Q: The target is a bacterial plasmid stabilization protein: MYNLIVKKSVKKDIEDINRDDLQRIADNIRVLKFNPLPPGVKKIKKGKEFYYRLRQGNFRIGYRFDSTEKLIEIIYVRRRSERTYL

The starting binder is a nanobody: QVQLVESGGGLVQAGGSLRLSCAASGSIFHIDIMGWYRQAPGKERELVAAINSIGVTDYADSVKGRFTISRDNAKNTVYLQMNSLKPEDTAVYYCNFEARIRPDSIFVDTDYWGKGTPVTVSS

The two are predicted to dock like this:
């Protein structure tokens, strides 16, 4: 089972998210402790580095993990932008 | 204050079975993970099994296929069914709850530990 750490900026990302959405986000994040690569996760390449992105409703959660250290770092939580044509 | 109470430990012969239970007393907002750890004399405490709020499990390799973890969310209770017990399973078994104090505190876990229940498996 993995240990979870949080980038300091995530505290600001979640300040304005309502209680019900926060609860769903928290549940989804904690499932990663059992499997850091659940179905539907996307690998995002950024330069020479990469991270993973998990969707929860209208939110996206960016994270990295280290299988040797058994560590997950949550990088961001942000609202998915809706497209005008929807 | 939350207290965890284990039960179901004792002495059993090799090949036998035991069922451990652990219940929380007091008020908890949400229990994310319930788990069992064990510590044998002269060894470090190790994870035996864990289960999250939606039923996903993690087992130590040494107990896979023999032990089954389950939880009852309505009773804030975790169980460990231990089958095909071996002398190497002799240890003090501790339950552990990882809980959230608040809905907006997604990364602040409060660990609660039981006092432990001894399990002895004789040859």
């Amino acid at each position: 089972m993995y240990n979870l750490i949080v980038k300091k900026s995530v505290k600001k990302d979640i300040e304005d998210i309502n209680r019900d959405d926060l609860q769903r986000i928290a549940d989804n994040i904690r499932v990663l402790k059992f499997n850091p690569l659940p179905p539907g996760v996307k690998k995002i390449k950024k330069g020479k580095e990469f991270y993973y992105r998990l969707r929860q409703g209208n939110f996206r959660i960016g994270y990295r993990f280290d299988s040797t250290e058994k560590l997950i770092e949550i990088i961001y939580v942000r609202r998915r932008s809706e497209r005008t044509y929807l | 204050q939350v207290q965890l109470v284990e039960s179901g430990g004792g002495l059993v012969q090799a090949g036998g079975s035991l069922r451990l239970s652990c219940a929380a007393s007091g008020s908890i907002f949400h229990i994310d993970i319930m788990g069992w750890y064990r510590q044998a004399p002269g060894k470090e405490r190790e994870l035996v099994a864990a289960i999250n709020s939606i039923g996903v499990t993690d087992y130590a390799d040494s107990v896979k296929g023999r032990f089954t973890i389950s939880r009852d969310n309505a009773k804030n209770t975790v169980y460990l069914q231990m089958n095909s017990l071996k002398p190497e399973d002799t240890a003090v078994y501790y339950c552990n709850f990882e809980a959230r104090i608040r809905p907006d505190s997604i990364f602040v876990d409060t660990d609660y530990w039981g006092k432990g229940t001894p399990v002895t498996v004789s040859s």

Which part of the target are we looking at?

A: A mostly helical patch: V10, I14, L22, Q23, A26, D27, I29, R30, V31, K33 and F34, plus strand residues L4 and V6 and loop residue M1. All structures and binding changes here come from a model's predictions, not from measurements. Numbering runs sequentially along each chain, with no antibody scheme. The starting nanobody cannot be placed reliably on the target.

Q: What does F29->Y do in the binder's CDR1?

A: Predicted affinity stays about level. The substitution adds a hydroxyl to the ring, but neither version has a dependable pose from which to read contacts. The starting design stays.

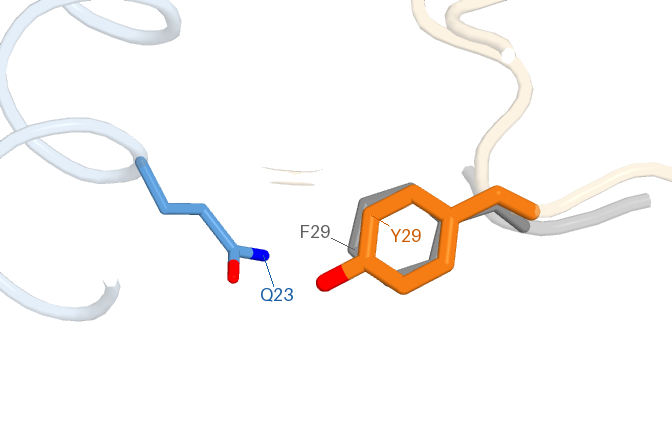
F29->Y near target Q23, with the old side chain gray, the new one orange and the target blue. Dashes in these pictures mark polar contacts in a single prediction; the description keeps to bonds found in a majority of the models.

Q: What about D32->N in CDR1 with D58->K in CDR2?

A: Predicted affinity rises, making this the best design so far. A defined pose appears, with binder N32 against target R30 and binder K58 against target M1 and F34. Removing two negative charges and adding a long, positive side chain may suit this surface, though neither substitution can be credited alone. Both carry forward.

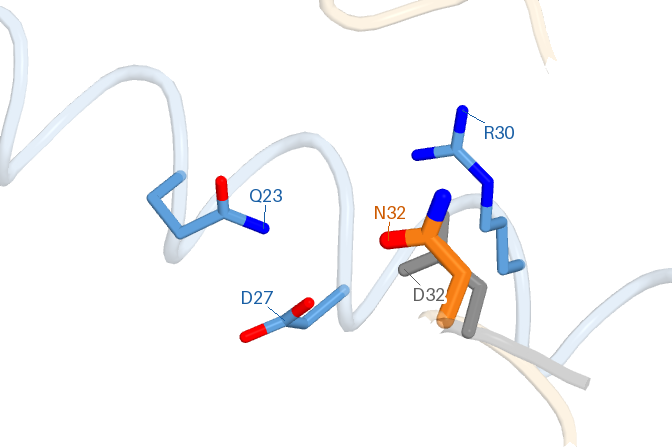
D32->N with target Q23, D27 and R30.

Q: And F29->I together with A50->I in CDR2?

A: Predicted affinity falls sharply, and both are dropped. Binder F29 only grazes target R19 and Q23, while A50 rests on target F34; after the substitutions, the pose is uncertain. A branched isoleucine may crowd F34 where alanine fits, but losing the binder's ring could also matter.

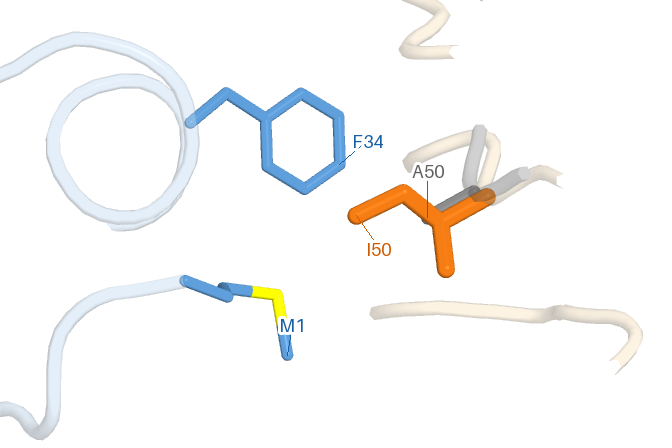
A50->I with target M1 and F34.

Q: How does N52->T in CDR2 fare alone?

A: It brings a large rise in predicted affinity and is kept. Binder N52 touches target F34, whereas T52 touches both V31 and F34, although binder V56 loses its contact with F34. Threonine's methyl group probably suits these hydrophobic neighbors better than asparagine's polar amide.

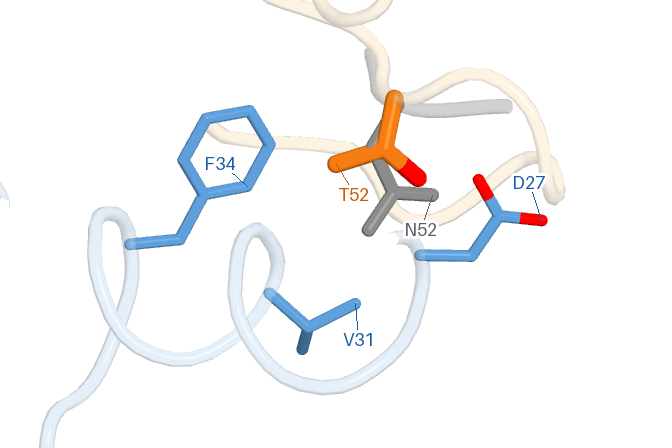
N52->T with target D27, V31 and F34.

Q: What happens with D111->P in CDR3?

A: Predicted affinity is essentially unchanged, and D111 stays. Neither residue makes a lasting contact with the target, which may be why such different chemistry matters so little.

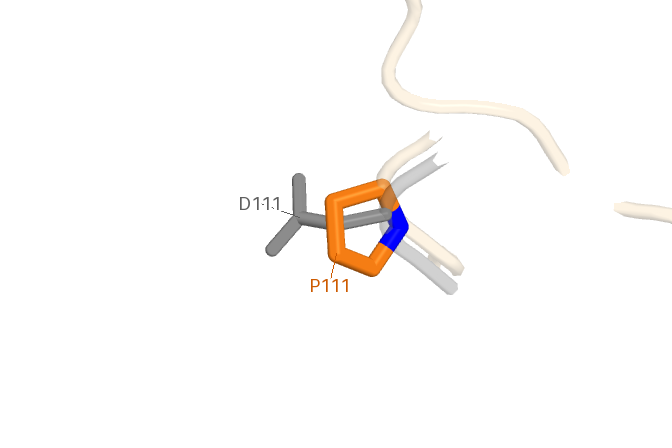
D111->P, with no target residue close enough to draw.

Q: And H30->R in CDR1?

A: Predicted affinity rises, so arginine joins the best design so far. The histidine lies against target Q23 and hydrogen bonds to it. Binder R30 gives up that bond but still touches Q23, and it forms a salt bridge with target D27. Its reach and positive charge likely explain the gain.

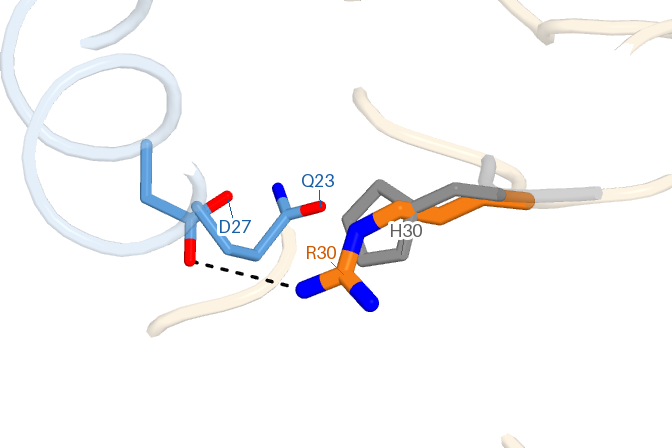
H30->R with target Q23 and D27.

Q: Suppose the binder takes R30->K, T52->H and, in CDR3, F107->L?

A: There is a steep fall in predicted affinity, and none is kept. Lysine preserves the contact with target Q23 and the bridge to D27. H52 touches target D27, R30, V31 and F34 and hydrogen bonds to the D27 backbone, while L107 retains target V6, A26 and I29 but loses I14.

Elsewhere, binder A50 and V56 gain contacts, but I33 leaves target K33 and S53 loses its hydrogen bond to target D27. The bulkier histidine may shift the loops, or leucine may fill its hydrophobic patch less well. New contacts need not mean a better fit.

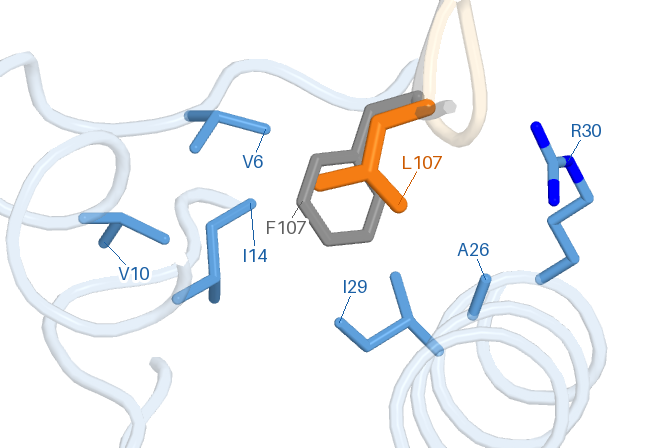
F107->L with target V6, V10, I14, A26, I29 and R30.

Q: What of I33->M in CDR1, with I106->L and F107->I in CDR3?

A: Predicted affinity falls a long way, so all three are discarded. Binder F107 meets target V6, I14, A26 and I29, but I107 reaches only V6. L106 loses target Q23, and M33 trades target K33 for M1 while staying on F34. The missing aromatic ring is a plausible cause, although this design does not isolate it.

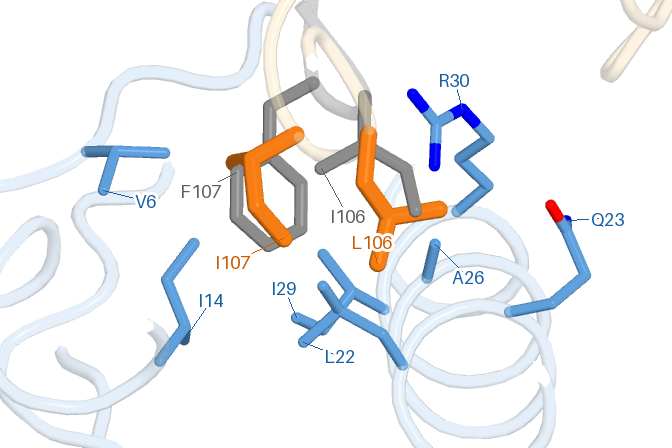
I106->L and F107->I with target V6, I14, L22, Q23, A26, I29 and R30.

Q: And I106->F by itself?

A: Predicted affinity holds roughly steady, and I106 remains. Phenylalanine keeps target L22 and Q23 and exchanges A26 for R19. Both residues hydrogen bond through their backbone to target R30, so this position seems to accept a larger hydrophobic side chain without benefiting from it.

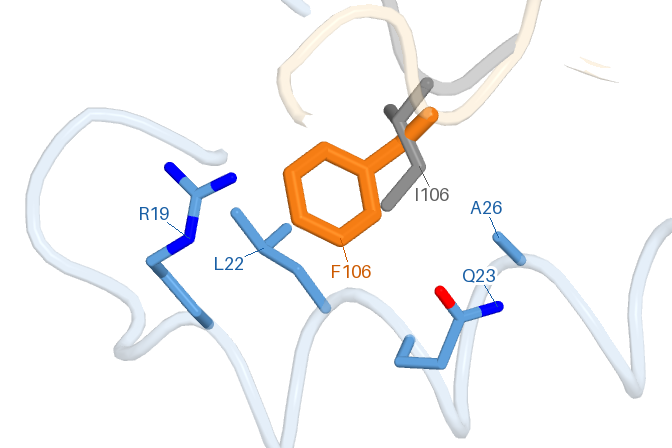
I106->F with target R19, L22, Q23 and A26.

Q: What do R30->S and N32->D do to the binder?

A: Predicted affinity falls, and the pair is set aside. The short serine loses both target Q23 and the salt bridge with D27. Binder D32 still touches target R30 and now forms a salt bridge with it, but also sits near the like-charged target D27. The new attraction apparently fails to offset the lost bridge and possible repulsion.

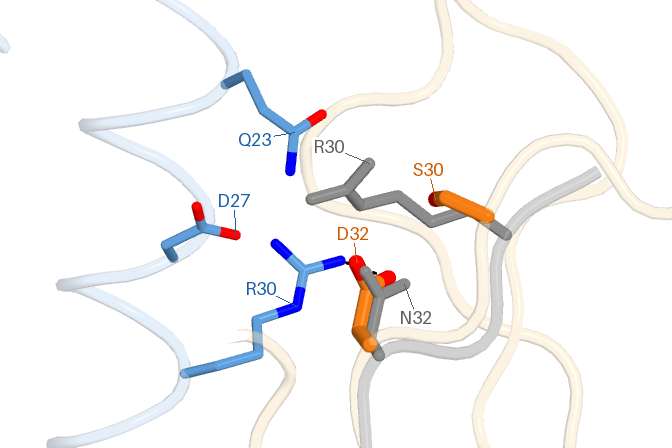
N32->D and R30->S with target Q23, D27 and R30.

Q: How about R30->L, I54->L and R100->T, one in each CDR?

A: This design shows a fall in predicted affinity and is not kept. Binder L30 merely brushes target Q23 and cannot form the bridge to D27. L54 stays on target D27 but swaps V31 for N28. T100 hydrogen bonds to target R30, which R100 only skims. Losing the salt bridge may again be the cost, but the effects cannot be separated.

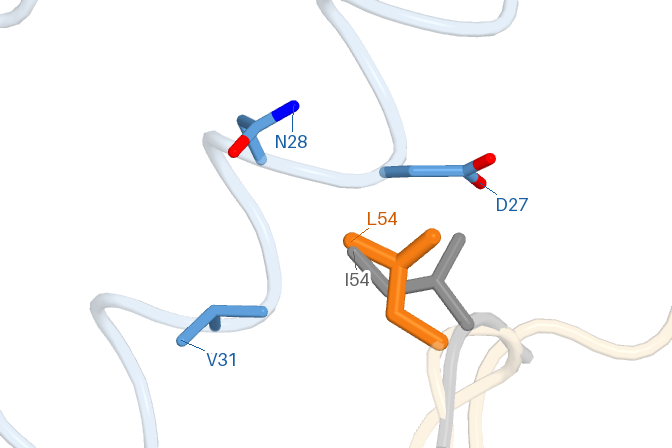
I54->L with target D27, N28 and V31.

Q: What comes of I33->F with D109->N in CDR3?

A: Predicted affinity falls heavily, and neither carries forward. Beforehand, binder I33 sits against target K33 and F34, and D109 forms a salt bridge with target R30. Afterwards, the nanobody has no reliable placement. The ring may be too bulky, the neutral amide may remove a needed charge, or both.

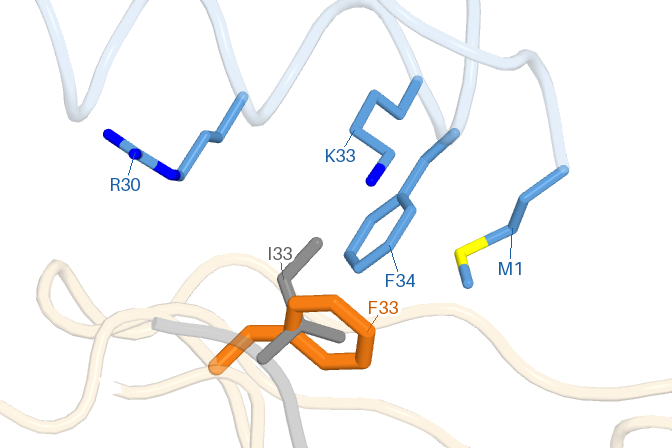
I33->F with target M1, R30, K33 and F34.

Q: And F29->Y and N32->E, combined with S53->F in CDR2?

A: Predicted affinity rises, and all three enter the best design so far. Binder E32 adds a salt bridge to the existing contact with target R30, despite lying near target D27. Y29 and F53 make no steady contact, and the hydrogen bond from S53 to target D27 disappears. Binder I33 also picks up target M1, while I54 loses V31.

Glutamate's extra length may position its charge better than aspartate's. However, both D32 designs also lack binder R30, so the comparison is not clean and E32 cannot take the credit alone.

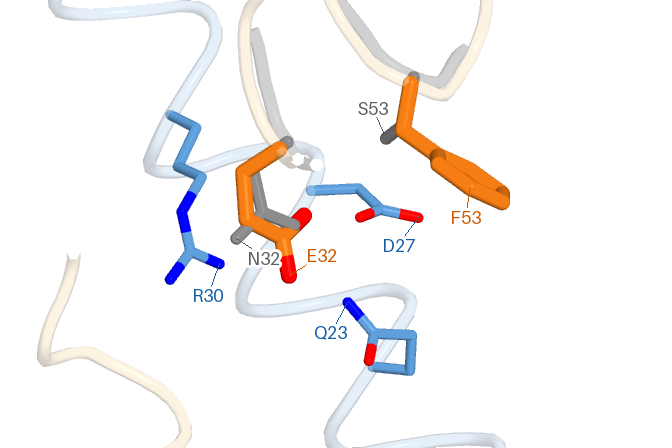
N32->E and S53->F with target Q23, D27 and R30.

Q: What does R100->I do?

A: Predicted affinity falls, so the arginine stays. In the best design so far, binder R100 hydrogen bonds to target Q23, though it is close to the positive target R30. Isoleucine loses that bond and hardly reaches R30, and binder K58 loses a hydrogen bond to the target F34 backbone. These losses seem to outweigh the relief from repulsion and new contacts elsewhere with target R19 and I14.

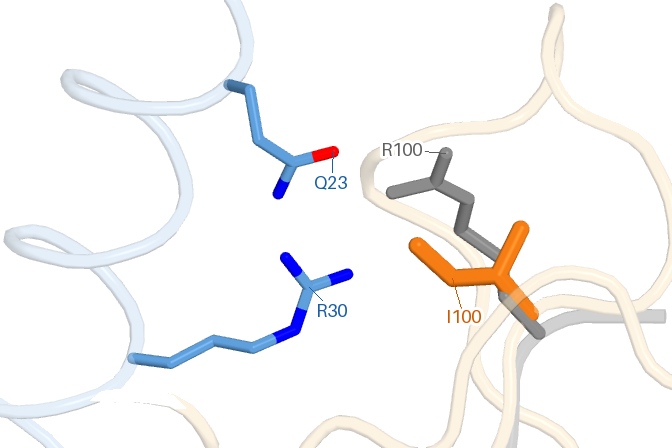
R100->I with target Q23 and R30.

Q: What about the binder's R30->Y with E98->D in CDR3?

A: The fall in predicted affinity is large, and both are rejected. Y30 touches and hydrogen bonds to target Q23 and D27, but has no charge for a salt bridge. D98 keeps the bridge that E98 makes to target K33, while binder I106 loses target Q23 and F107 loses A26. The missing charge could be responsible, or the shorter acid could pull the interface out of position.

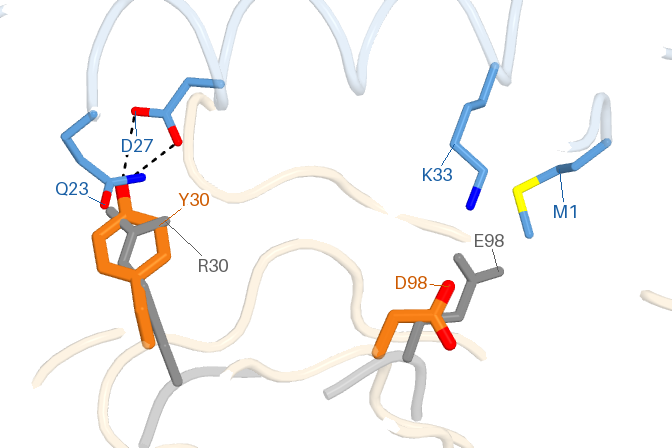
R30->Y and E98->D with target M1, Q23, D27 and K33.

Q: And F107->Y?

A: Predicted affinity falls, leaving phenylalanine in place. Binder F107 contacts target V6, A26 and I29; tyrosine keeps V6 and reaches I14 but loses the other two. Its hydroxyl probably fits poorly in this nonpolar patch and displaces the ring.

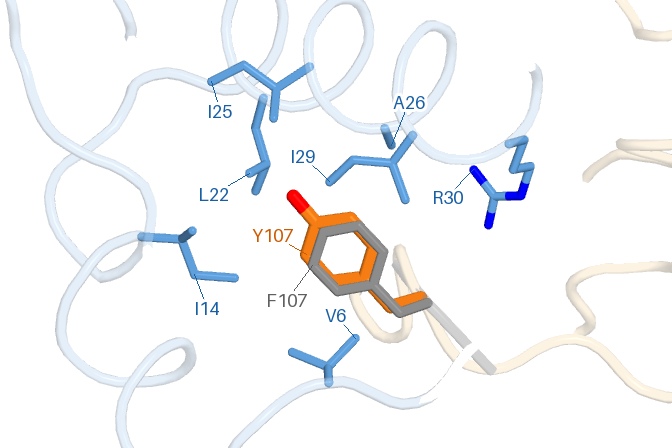
F107->Y with target V6, I14, L22, I25, A26, I29 and R30.

Q: Which design is best overall?

A: The one carrying F29->Y, H30->R, D32->E, N52->T, S53->F and D58->K relative to the start. Its predicted affinity is far higher, and its interface is modelled with confidence.

Its sequence is: QVQLVESGGGLVQAGGSLRLSCAASGSIYRIEIMGWYRQAPGKERELVAAITFIGVTKYADSVKGRFTISRDNAKNTVYLQMNSLKPEDTAVYYCNFEARIRPDSIFVDTDYWGKGTPVTVSS

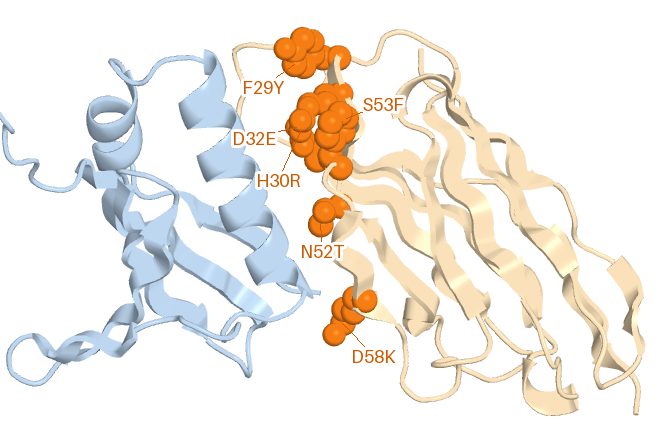
The final complex, with the target pale blue, the binder pale orange and side chains that differ from the start as orange spheres.

Q: What does this target want from a binder?

A: The predictions favor close hydrophobic fit at two patches, supported by matched charges. At one, binder F107 covers target V6, A26 and I29, with isoleucine or phenylalanine at 106 against target L22 and Q23. At the other, binder I33, A50, T52 and K58 gather around target F34, with V56 on target V31. Single substitutions support threonine over asparagine at 52 and phenylalanine over tyrosine at 107.

Among polar contacts, they favor arginine at binder 30 to pair with target D27, and arginine at 100 to hydrogen bond to target Q23, each backed by a single substitution. Binder acids face the target's bases, E32 and D109 toward R30 and E98 toward K33, though their separate contributions are untested.

The predictions argue against a hydroxyl on the ring at 107 and isoleucine at 100. More tentatively, because these changes come in groups, they also disfavor uncharged residues at 30, aliphatic ones at 107, extra bulk at 33, 50 or 52, and losing the charge at 109.